# Antibody Fv substitutions against a bacterial DUF3800 domain-containing protein

Target, a bacterial DUF3800 domain-containing protein: MLYLYLDESGDLGFDFVNKKPSNFFTVTILALMGSAANRSLINSVKNTIKRKLNKKSDMMELKGSKTSLGVLKYFYSQCKGIEFDIYSLTLNKKRLYAHLTKDKERVYNYVVRLAMDKIPLEAAHSRIYLVVDKSKARPEIAEFNSYIMRELKGRIDPKIPVDIYHYLSHESLGLQAVDIFCWGIFRKYEKRDMEWFNVFWKEKVRYDSVYLP

Starting Fv, with heavy and light chains each numbered sequentially: VH: DVQLQESGPSLVKPSQTLSLTCSVTGDTSSYYRWSWIRKFPGNRLEYMGFVFLAVFTNYNPSLKSRISITRDTSKNQYYLDLNSVTTEDTATYYCANEYLSYWGQGTLVTVSA VL: DIVLTQSPATLSVTPGNSVSLSCRASQSSNSLIHWYQQKSHESPRLLIKYRSYLVSGIPSRFSGSGSGTDFTLSINSVETEDFGMYFCQQKSGLLATFGGGTKLEIK

Predicted complex (target, then binder):
Amino acid sequence: MLYLYLDESGDLGFDFVNKKPSNFFTVTILALMGSAANRSLINSVKNTIKRKLNKKSDMMELKGSKTSLGVLKYFYSQCKGIEFDIYSLTLNKKRLYAHLTKDKERVYNYVVRLAMDKIPLEAAHSRIYLVVDKSKARPEIAEFNSYIMRELKGRIDPKIPVDIYHYLSHESLGLQAVDIFCWGIFRKYEKRDMEWFNVFWKEKVRYDSVYLP
Amino acid sequence: DVQLQESGPSLVKPSQTLSLTCSVTGDTSSYYRWSWIRKFPGNRLEYMGFVFLAVFTNYNPSLKSRISITRDTSKNQYYLDLNSVTTEDTATYYCANEYLSYWGQGTLVTVSA
Amino acid sequence: DIVLTQSPATLSVTPGNSVSLSCRASQSSNSLIHWYQQKSHESPRLLIKYRSYLVSGIPSRFSGSGSGTDFTLSINSVETEDFGMYFCQQKSGLLATFGGGTKLEIK
């Protein structure tokens, strides 16, 4: 059973004149093989929240943009022994002269597809779970699912079931795990800050690249 | 389902630009990118490149800076421009969808003086 | 870049006999092979997608198999309409690559 947790950092705004969009848009996928590894990752998130965050709030969650390098270091100490890989693709938005208002969701879907191209899905076994941070309206969710399903079916045995879930971050501790890693990768590109990335990249980042370098 | 059709000149002189149009009809909303492929005399197929939503392009390195693939979003049309052609560019040219499952009928372009 | 080598270049067969066409990739990839038929003066027609998935409307006498770098298109009991060119295709980076083709002709 293969678990895939997908998150993004930055935005898909392209109006650099009148607004302050991010320069980069980062998609990150955390890939885990097996339910035991998934439970261990979930427990690592729970332990980090308990030990480093105030757990009495229902808004209490592990979030890269709202936490510290020290919390990342503690979280990584809890999960570094777990077998998982991180695949990331970052879009250089400044290479686009873009009035892409109607096409933002398709750009999102394409960047996700490019990141997924690097995951060795051909060796997939009994079932794939893809969990996505819920940020899309209902029609856009349907287009995402259809597009990504075609990519997955094109690379794996057609008999392997594929489930795609769209959850809010508080609904999935796995999404909270990928969020902090995605933030660390995004900071490297957007802020030229390697401190977060250096915590985990050597052993966990299998793929990290810029599209439109 | 989609239907594709290539159009353009059948004869181009060396050093000129080969320009072709792909007209697409049907359910185009399911496909994000569109491709050009050519078949040389001797039946060798070459994938030339694609355009994605008029935003991204990727080209076969063998064509380097000679190739341009563009989109007219108002007409559901995609264009191939191949600069500085030689007789080695004589081929049947096809446009195709993202998954190469729908192809145009092909158009033979001959490059000769 | 992945190079696809098809063999034999030409295969002569009597209608009713079965044949196998070979496609070998220069290296393994995370993508599966696809098979196309092209008859004279026609565009390529997708027969088999993702190594072994028969496209809707394609006769069941066509099948695909293989693993690693070695892939096979099989035609059980060749019919006269099956003569023509056969190409394998695979993803290569963001682009595609085609094999050199096998010509299936009447013996």

None of these antibodies was made or assayed, so every structure and binding outcome is a computed prediction.

## 1. Heavy L53Y

Heavy L53Y scored far below the parent sequence (the best design so far) and was dropped. The CDR-H2 leucine had rested against D103 and R106 on a target helix. The candidate could not be placed reliably, but tyrosine's longer, rigid ring may have been hard to fit there.

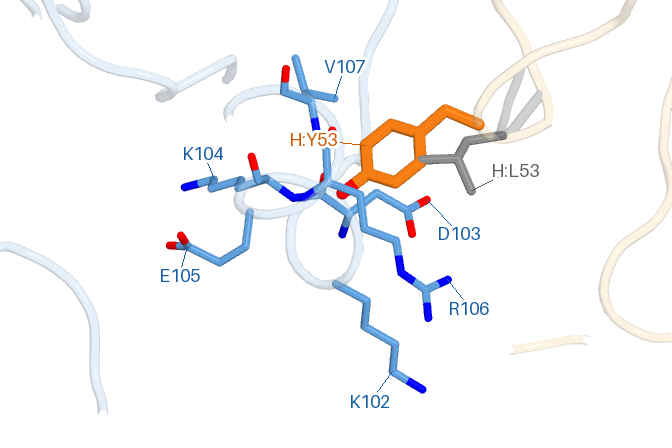
Heavy L53Y overlaid on the parent pose near target D103 and R106, with the old side chain gray, the new one orange and target residues blue. Each close-up shows one of several predicted models, with close polar atoms joined by dashes; the text follows the consensus of the predictions, so the two can differ.

## 2. Heavy E98D

Predicted affinity was lower with heavy E98D. In the parent sequence, this CDR-H3 glutamate formed a salt bridge with target R113 and a hydrogen bond with target Y147. Aspartate keeps the charge but is one methylene shorter. No dependable pose emerged, so insufficient reach is only a likely explanation.

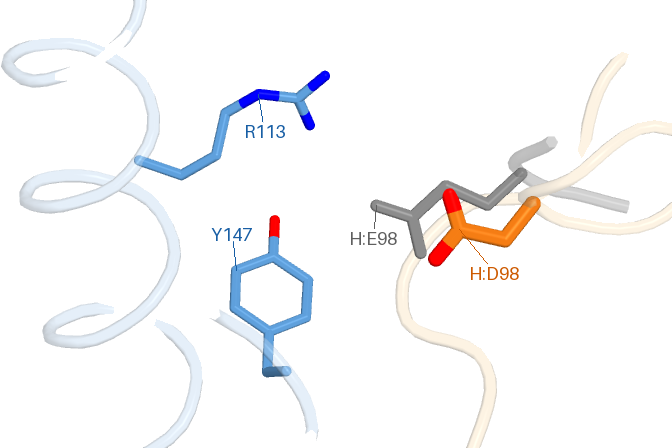
Heavy E98D with target R113 and Y147.

## 3. Heavy Y32W + light N30I

The pair heavy Y32W + light N30I underperformed in silico. Heavy Y32, in CDR-H1, had lain against target R106, N109, E143 and Y147, hydrogen bonding to N109 and E143. Light N30, in CDR-L1, had bonded to the target's D117 backbone and touched E122. Tryptophan lacks the hydroxyl and isoleucine the amide, so either could have cost polar contacts. The candidate's placement was uncertain.

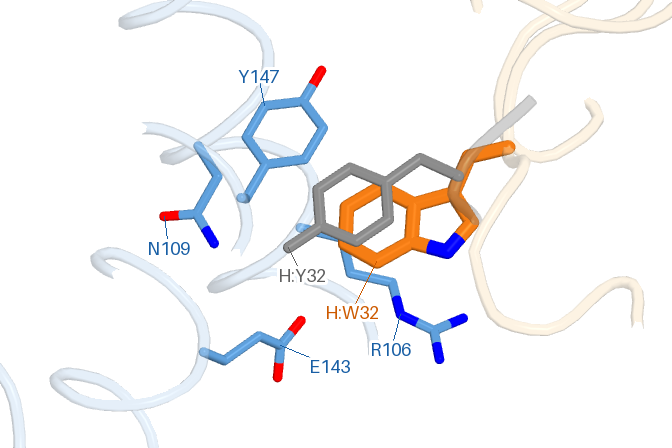
Heavy Y32W among target R106, N109, E143 and Y147.

## 4. Heavy L53Y + light N30G

Heavy L53Y + light N30G made a poorer predicted binder than the parent sequence. It enlarged the residue beside target D103 and R106 and removed the amide that had reached the target's D117 backbone. The drop was smaller than for heavy L53Y alone, but with no trustworthy pose, the contacts could not explain why.

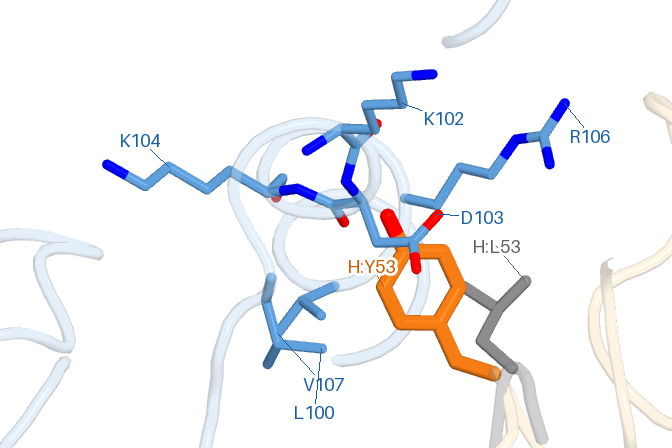
Heavy L53Y superimposed on the parent pose near target D103, R106 and V107.

## 5. Heavy Y99N + light L94F

With heavy Y99N + light L94F, the candidate scored below the parent sequence. Heavy Y99, in CDR-H3, had leaned on target R150, while light L94, in CDR-L3, only grazed target L114, D117 and Y211. Asparagine offers arginine no aromatic face, and phenylalanine adds bulk. The binding mode was unresolved, and the two effects could not be separated.

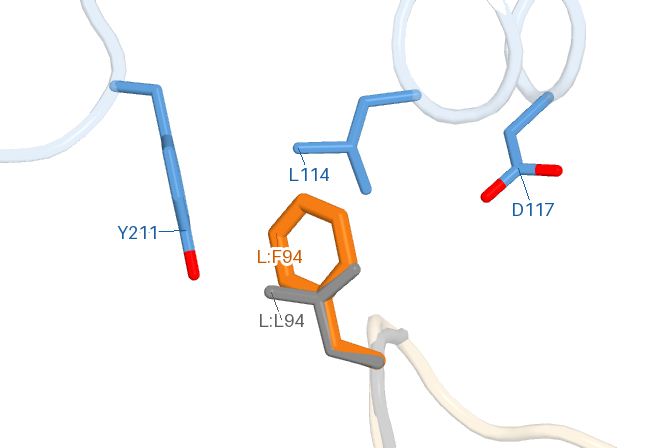
Light L94F overlaid on the parent pose beside target L114, D117 and Y211.

## 6. Heavy Y99L

Heavy Y99L also underperformed in silico, and gave no reliable pose. Leucine is hydrophobic but cannot make the cation–π interaction that tyrosine can offer an arginine such as target R150. Together with the asparagine candidate, this suggested that the ring or its hydroxyl mattered more than hydrophobicity alone.

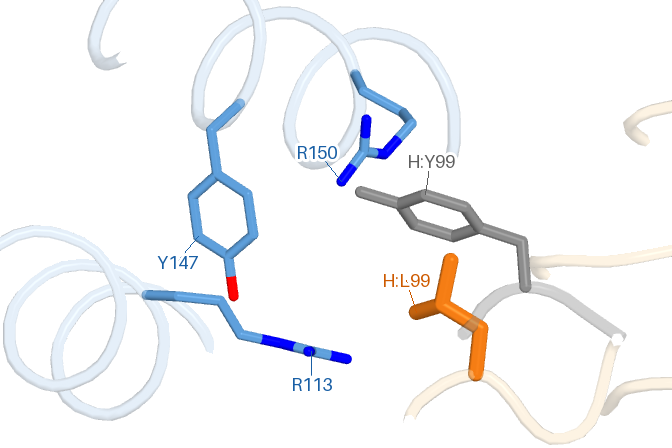
Heavy Y99L near target R113, Y147 and R150.

## 7. Heavy F52W + heavy E98G

Predicted affinity was much lower for heavy F52W + heavy E98G. Heavy F52, in CDR-H2, had sat against target Y110, where tryptophan would need more room. Glycine at heavy 98 removed the side chain linking target R113 and Y147 and probably loosened the loop. Either could have contributed, and the complex could not be modelled with confidence.

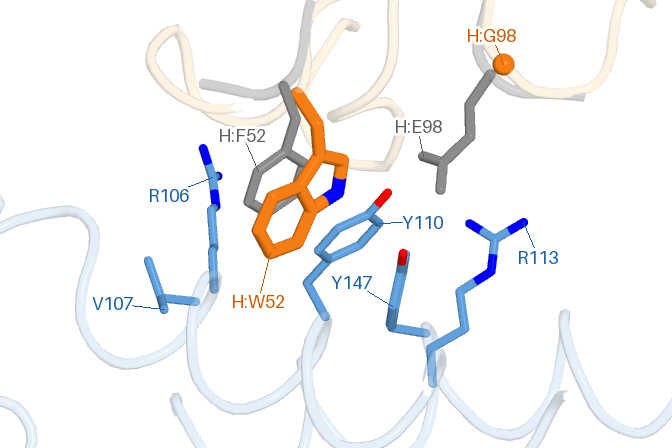
Heavy F52W + heavy E98G laid over the parent pose, with target Y110, R113 and Y147.

## 8. Heavy V55G + heavy E98L

Heavy V55G + heavy E98L was a far poorer predicted binder. Glycine took away the CDR-H2 side chain that had met target loop residues L96 and L100, and leucine could neither pair with target R113 nor hydrogen bond to Y147. The pose was uncertain and the blame could not be divided, although the result fitted a need for glutamate at heavy 98.

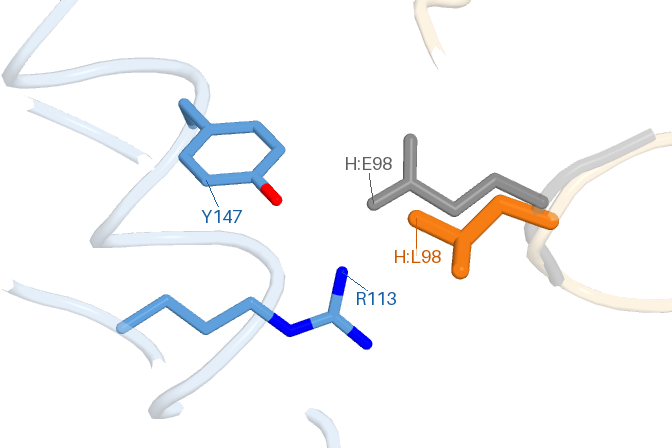
Heavy E98L superimposed on the parent pose beside target R113 and Y147.

## 9. Heavy Y32V

On its own, heavy Y32V scored far below the parent sequence. No reliable pose was found, but short, nonpolar valine could hardly span target R106, N109, E143 and Y147, and its side chain cannot hydrogen bond. Tyrosine seemed to supply both the reach and the polar tip that this site between helices required.

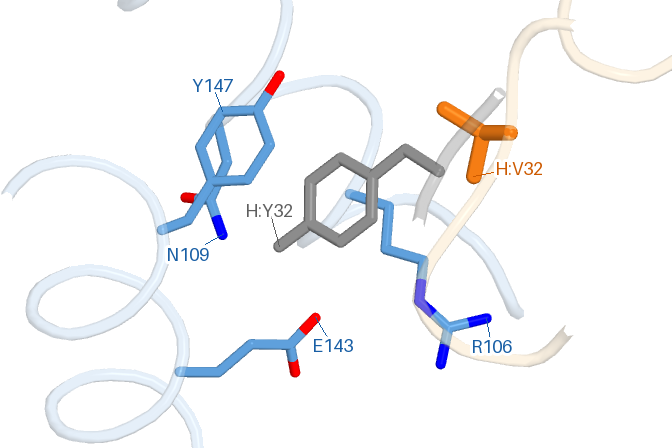
Heavy Y32V with target R106, N109, E143 and Y147.

## 10. Heavy V55I + heavy N58I

Heavy V55I + heavy N58I outperformed the parent sequence in silico, and both CDR-H2 substitutions were carried forward. Heavy I55 kept valine's contacts with target L96 and L100 and also reached D103. Heavy I58 settled against Y211, on a target strand, which asparagine had only brushed. Elsewhere, heavy R33 gained contact with target Y110, and heavy F56 lost contact with target L91. Fuller nonpolar packing probably helped, though neither isoleucine was tried alone.

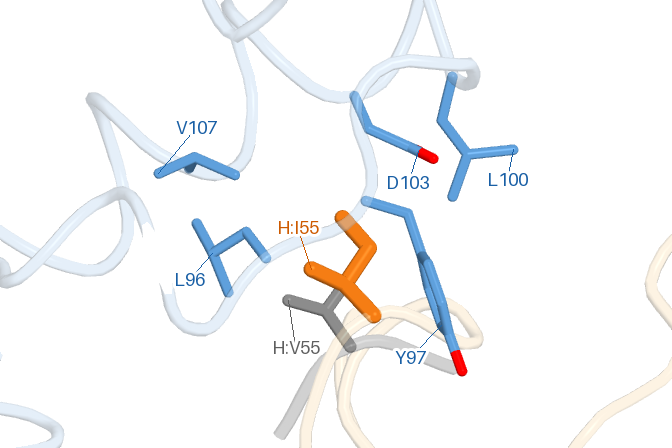
Heavy V55I beside target L96, L100 and D103.

## 11. Heavy R33E

Heavy R33E gave a much better predicted binder and joined the two isoleucines in the parent sequence. The CDR-H1 arginine had touched target Y110 but held its positive charge close to target R113. Glutamate kept the Y110 contact, added a hydrogen bond to it and formed a salt bridge with R113. Turning repulsion into attraction was the likely source of the gain.

Heavy S30 also gained a hydrogen bond to target R150, and heavy Y32 reached target Y110. The predicted gain came despite losing the heavy S29 backbone bond to target R106, the heavy I55 contact with target L96 and the light K91 salt bridge with target D117.

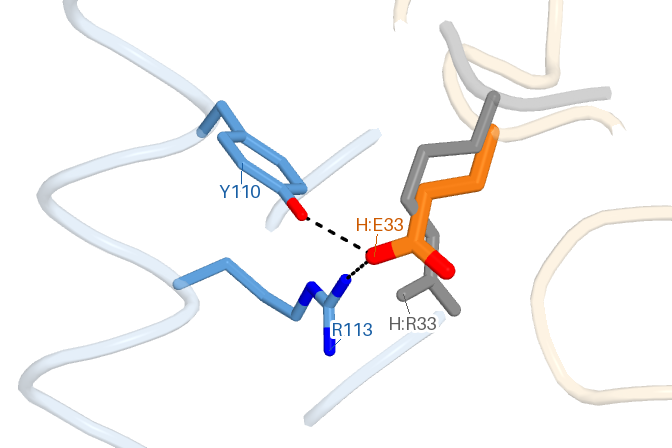
Heavy R33E with target Y110 and R113.

## 12. Heavy F52Y

Against the updated parent sequence, heavy F52Y had far lower predicted affinity. Phenylalanine had nestled against target V107 and Y110. Tyrosine kept Y110 and hydrogen bonded to the target's R106 backbone, but gave up V107. Light L94 picked up target L114, while heavy L53 lost target D103, and heavy Y32 lost its bond to target N109 and its contact with Y110. Accommodating the hydroxyl apparently cost the neighbors more than the new bond returned.

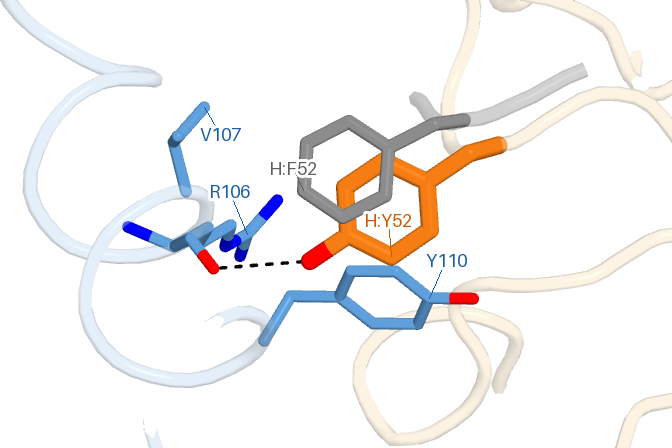
Heavy F52Y against target R106, V107 and Y110.

## 13. Heavy F52Y + heavy L53Y

Heavy F52Y + heavy L53Y underperformed by a wide margin in silico. Heavy Y52 again bonded to the target's R106 backbone and lost V107, while heavy Y53 touched target R106 but not D103. Heavy I55 and F56 found new contacts, including target H99 and L100, respectively. However, heavy S30 lost a bond to target R150, and heavy Y32 lost its hold on target R106 and its bond to N109. The larger CDR-H2 residues seemed to disturb CDR-H1.

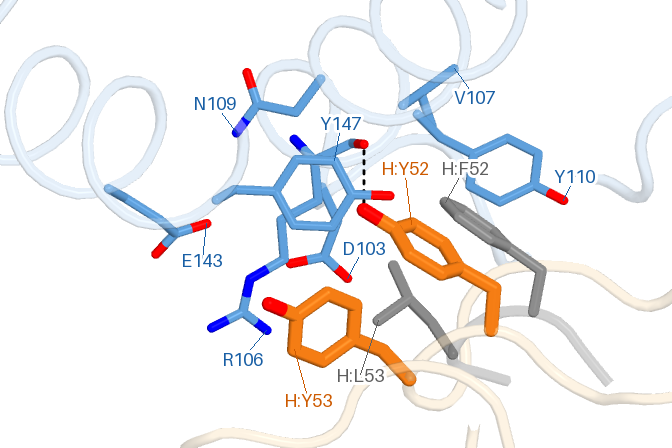
Heavy F52Y + heavy L53Y near target D103, R106, V107 and Y110.

## 14. Heavy F52Y + light L32K

The combination heavy F52Y + light L32K scored well below the parent sequence. Light L32, in CDR-L1, had no stable target contact by this stage. Lysine there bonded to the target's D117 backbone but brought a positive charge near target R155. Heavy Y52 behaved as it had alone, with heavy Y32 again losing the same target N109 and Y110 interactions. Since heavy F52Y had already caused a large predicted drop, the lysine's own effect remained unclear.

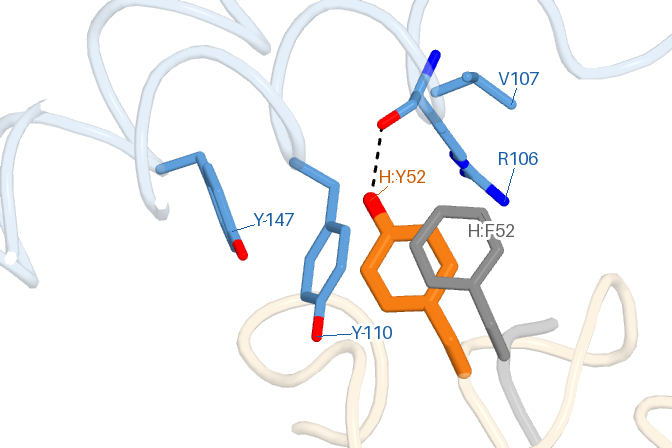
Heavy F52Y with target R106, V107, Y110 and Y147.

## 15. Heavy Y32R

Heavy Y32R was a poorer predicted binder. Tyrosine had contacted target R106, N109, Y110 and Y147 and bonded to N109 and E143, whereas arginine made no lasting contact. Heavy Y31 took over at target R106 and N109, but heavy E98 lost its salt bridge with target R113, heavy F52 lost target V107, and heavy S30 lost a bond to target R150. Like valine, arginine had length or chemistry unsuited to the site, it seemed, and target R106 may also have repelled it.

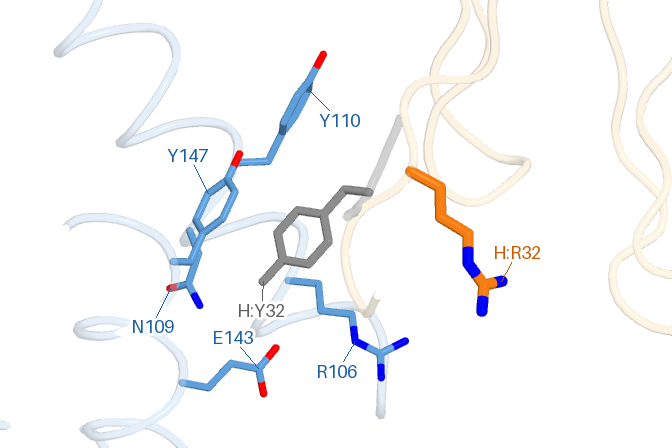
Heavy Y32R among target R106, N109, Y110, E143 and Y147.

## 16. Heavy S30D

Predicted affinity fell sharply with heavy S30D. The CDR-H1 serine had hydrogen bonded to target R150, and aspartate instead formed a salt bridge with target R106. Heavy Y31 moved in on target R106 and N109, while heavy Y32 lost its contacts with target R106 and Y110 and its bond to N109. The new charge pair may have pulled the loop out of its favored position.

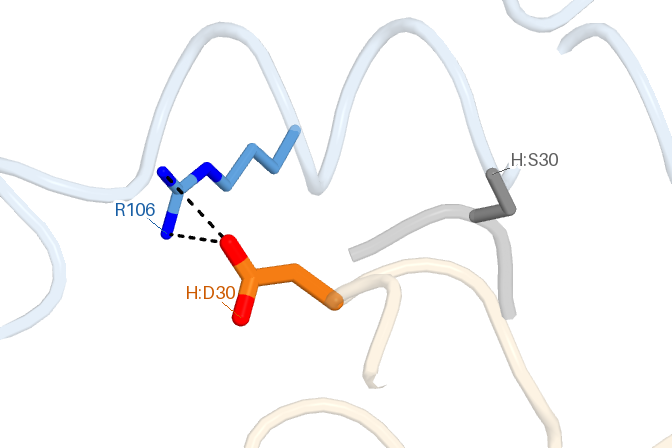
Heavy S30D beside target R106, with the parent binder laid onto the new pose.

## 17. Heavy F50V

Heavy F50V scored far below the parent sequence. This CDR-H2 phenylalanine had only skimmed target Y110 and Y211, and the candidate had no dependable pose, so direct contacts did not explain the size of the loss. The ring may have supported the surrounding binding loops.

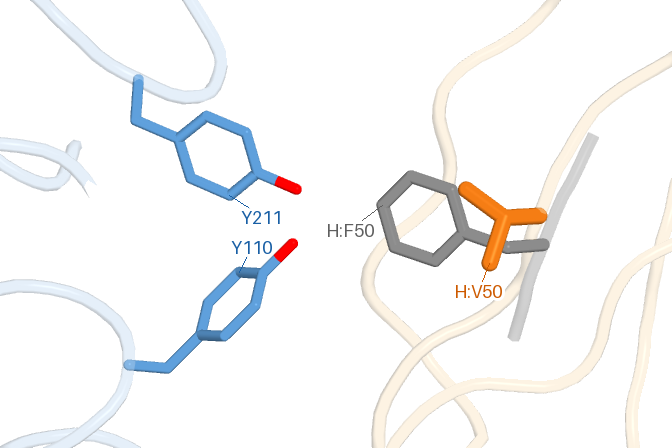
Heavy F50V near target Y110 and Y211.

## The best design and what the target favors

The best design was candidate 11, carrying heavy R33E + heavy V55I + heavy N58I. It was a far better predicted binder than the starting Fv, with a moderately confident modelled interface.

Final sequence: VH: DVQLQESGPSLVKPSQTLSLTCSVTGDTSSYYEWSWIRKFPGNRLEYMGFVFLAIFTIYNPSLKSRISITRDTSKNQYYLDLNSVTTEDTATYYCANEYLSYWGQGTLVTVSA VL: DIVLTQSPATLSVTPGNSVSLSCRASQSSNSLIHWYQQKSHESPRLLIKYRSYLVSGIPSRFSGSGSGTDFTLSINSVETEDFGMYFCQQKSGLLATFGGGTKLEIK

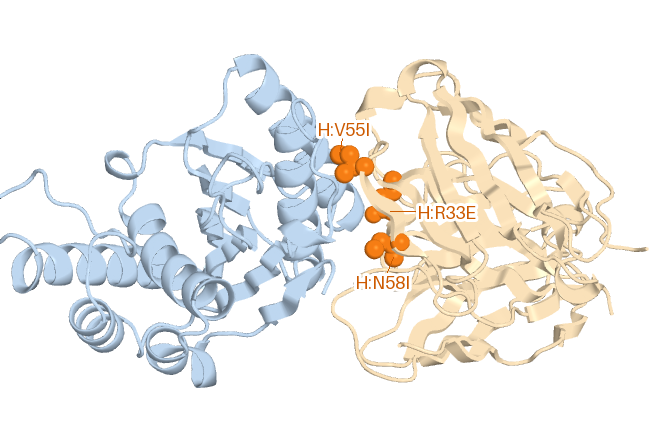
The final complex, with the target pale blue, the binder pale orange and side chains that differ from the start as orange spheres.

The predictions favored acidic partners for target R113: glutamate at heavy 33, also bonding to target Y110, and glutamate at heavy 98, also bonding to target Y147. They favored tyrosine at heavy 32, reaching target N109 and E143, with serine at heavy 30 and tyrosine at heavy 99 engaging target R150.

In CDR-H2, the preference was for fitted nonpolar side chains: heavy F52 against target V107 and Y110, heavy L53 against target D103 and R106, the isoleucine pair at heavy 55 and 58, and phenylalanine at heavy 50. Heavy F56, by target L96, Y110, Y211 and L212, and light Y50 and Y53, along target G154 to P158, also carried the modelled interface but were never varied.

The predictions argued against a positive charge facing target R113, a shorter or neutral residue at heavy 98, larger rings at heavy 52 and 53, and removing the rings at heavy 32, 50 or 99. They also disfavored gaining a hydrogen bond or salt bridge at the expense of heavy Y32's contacts.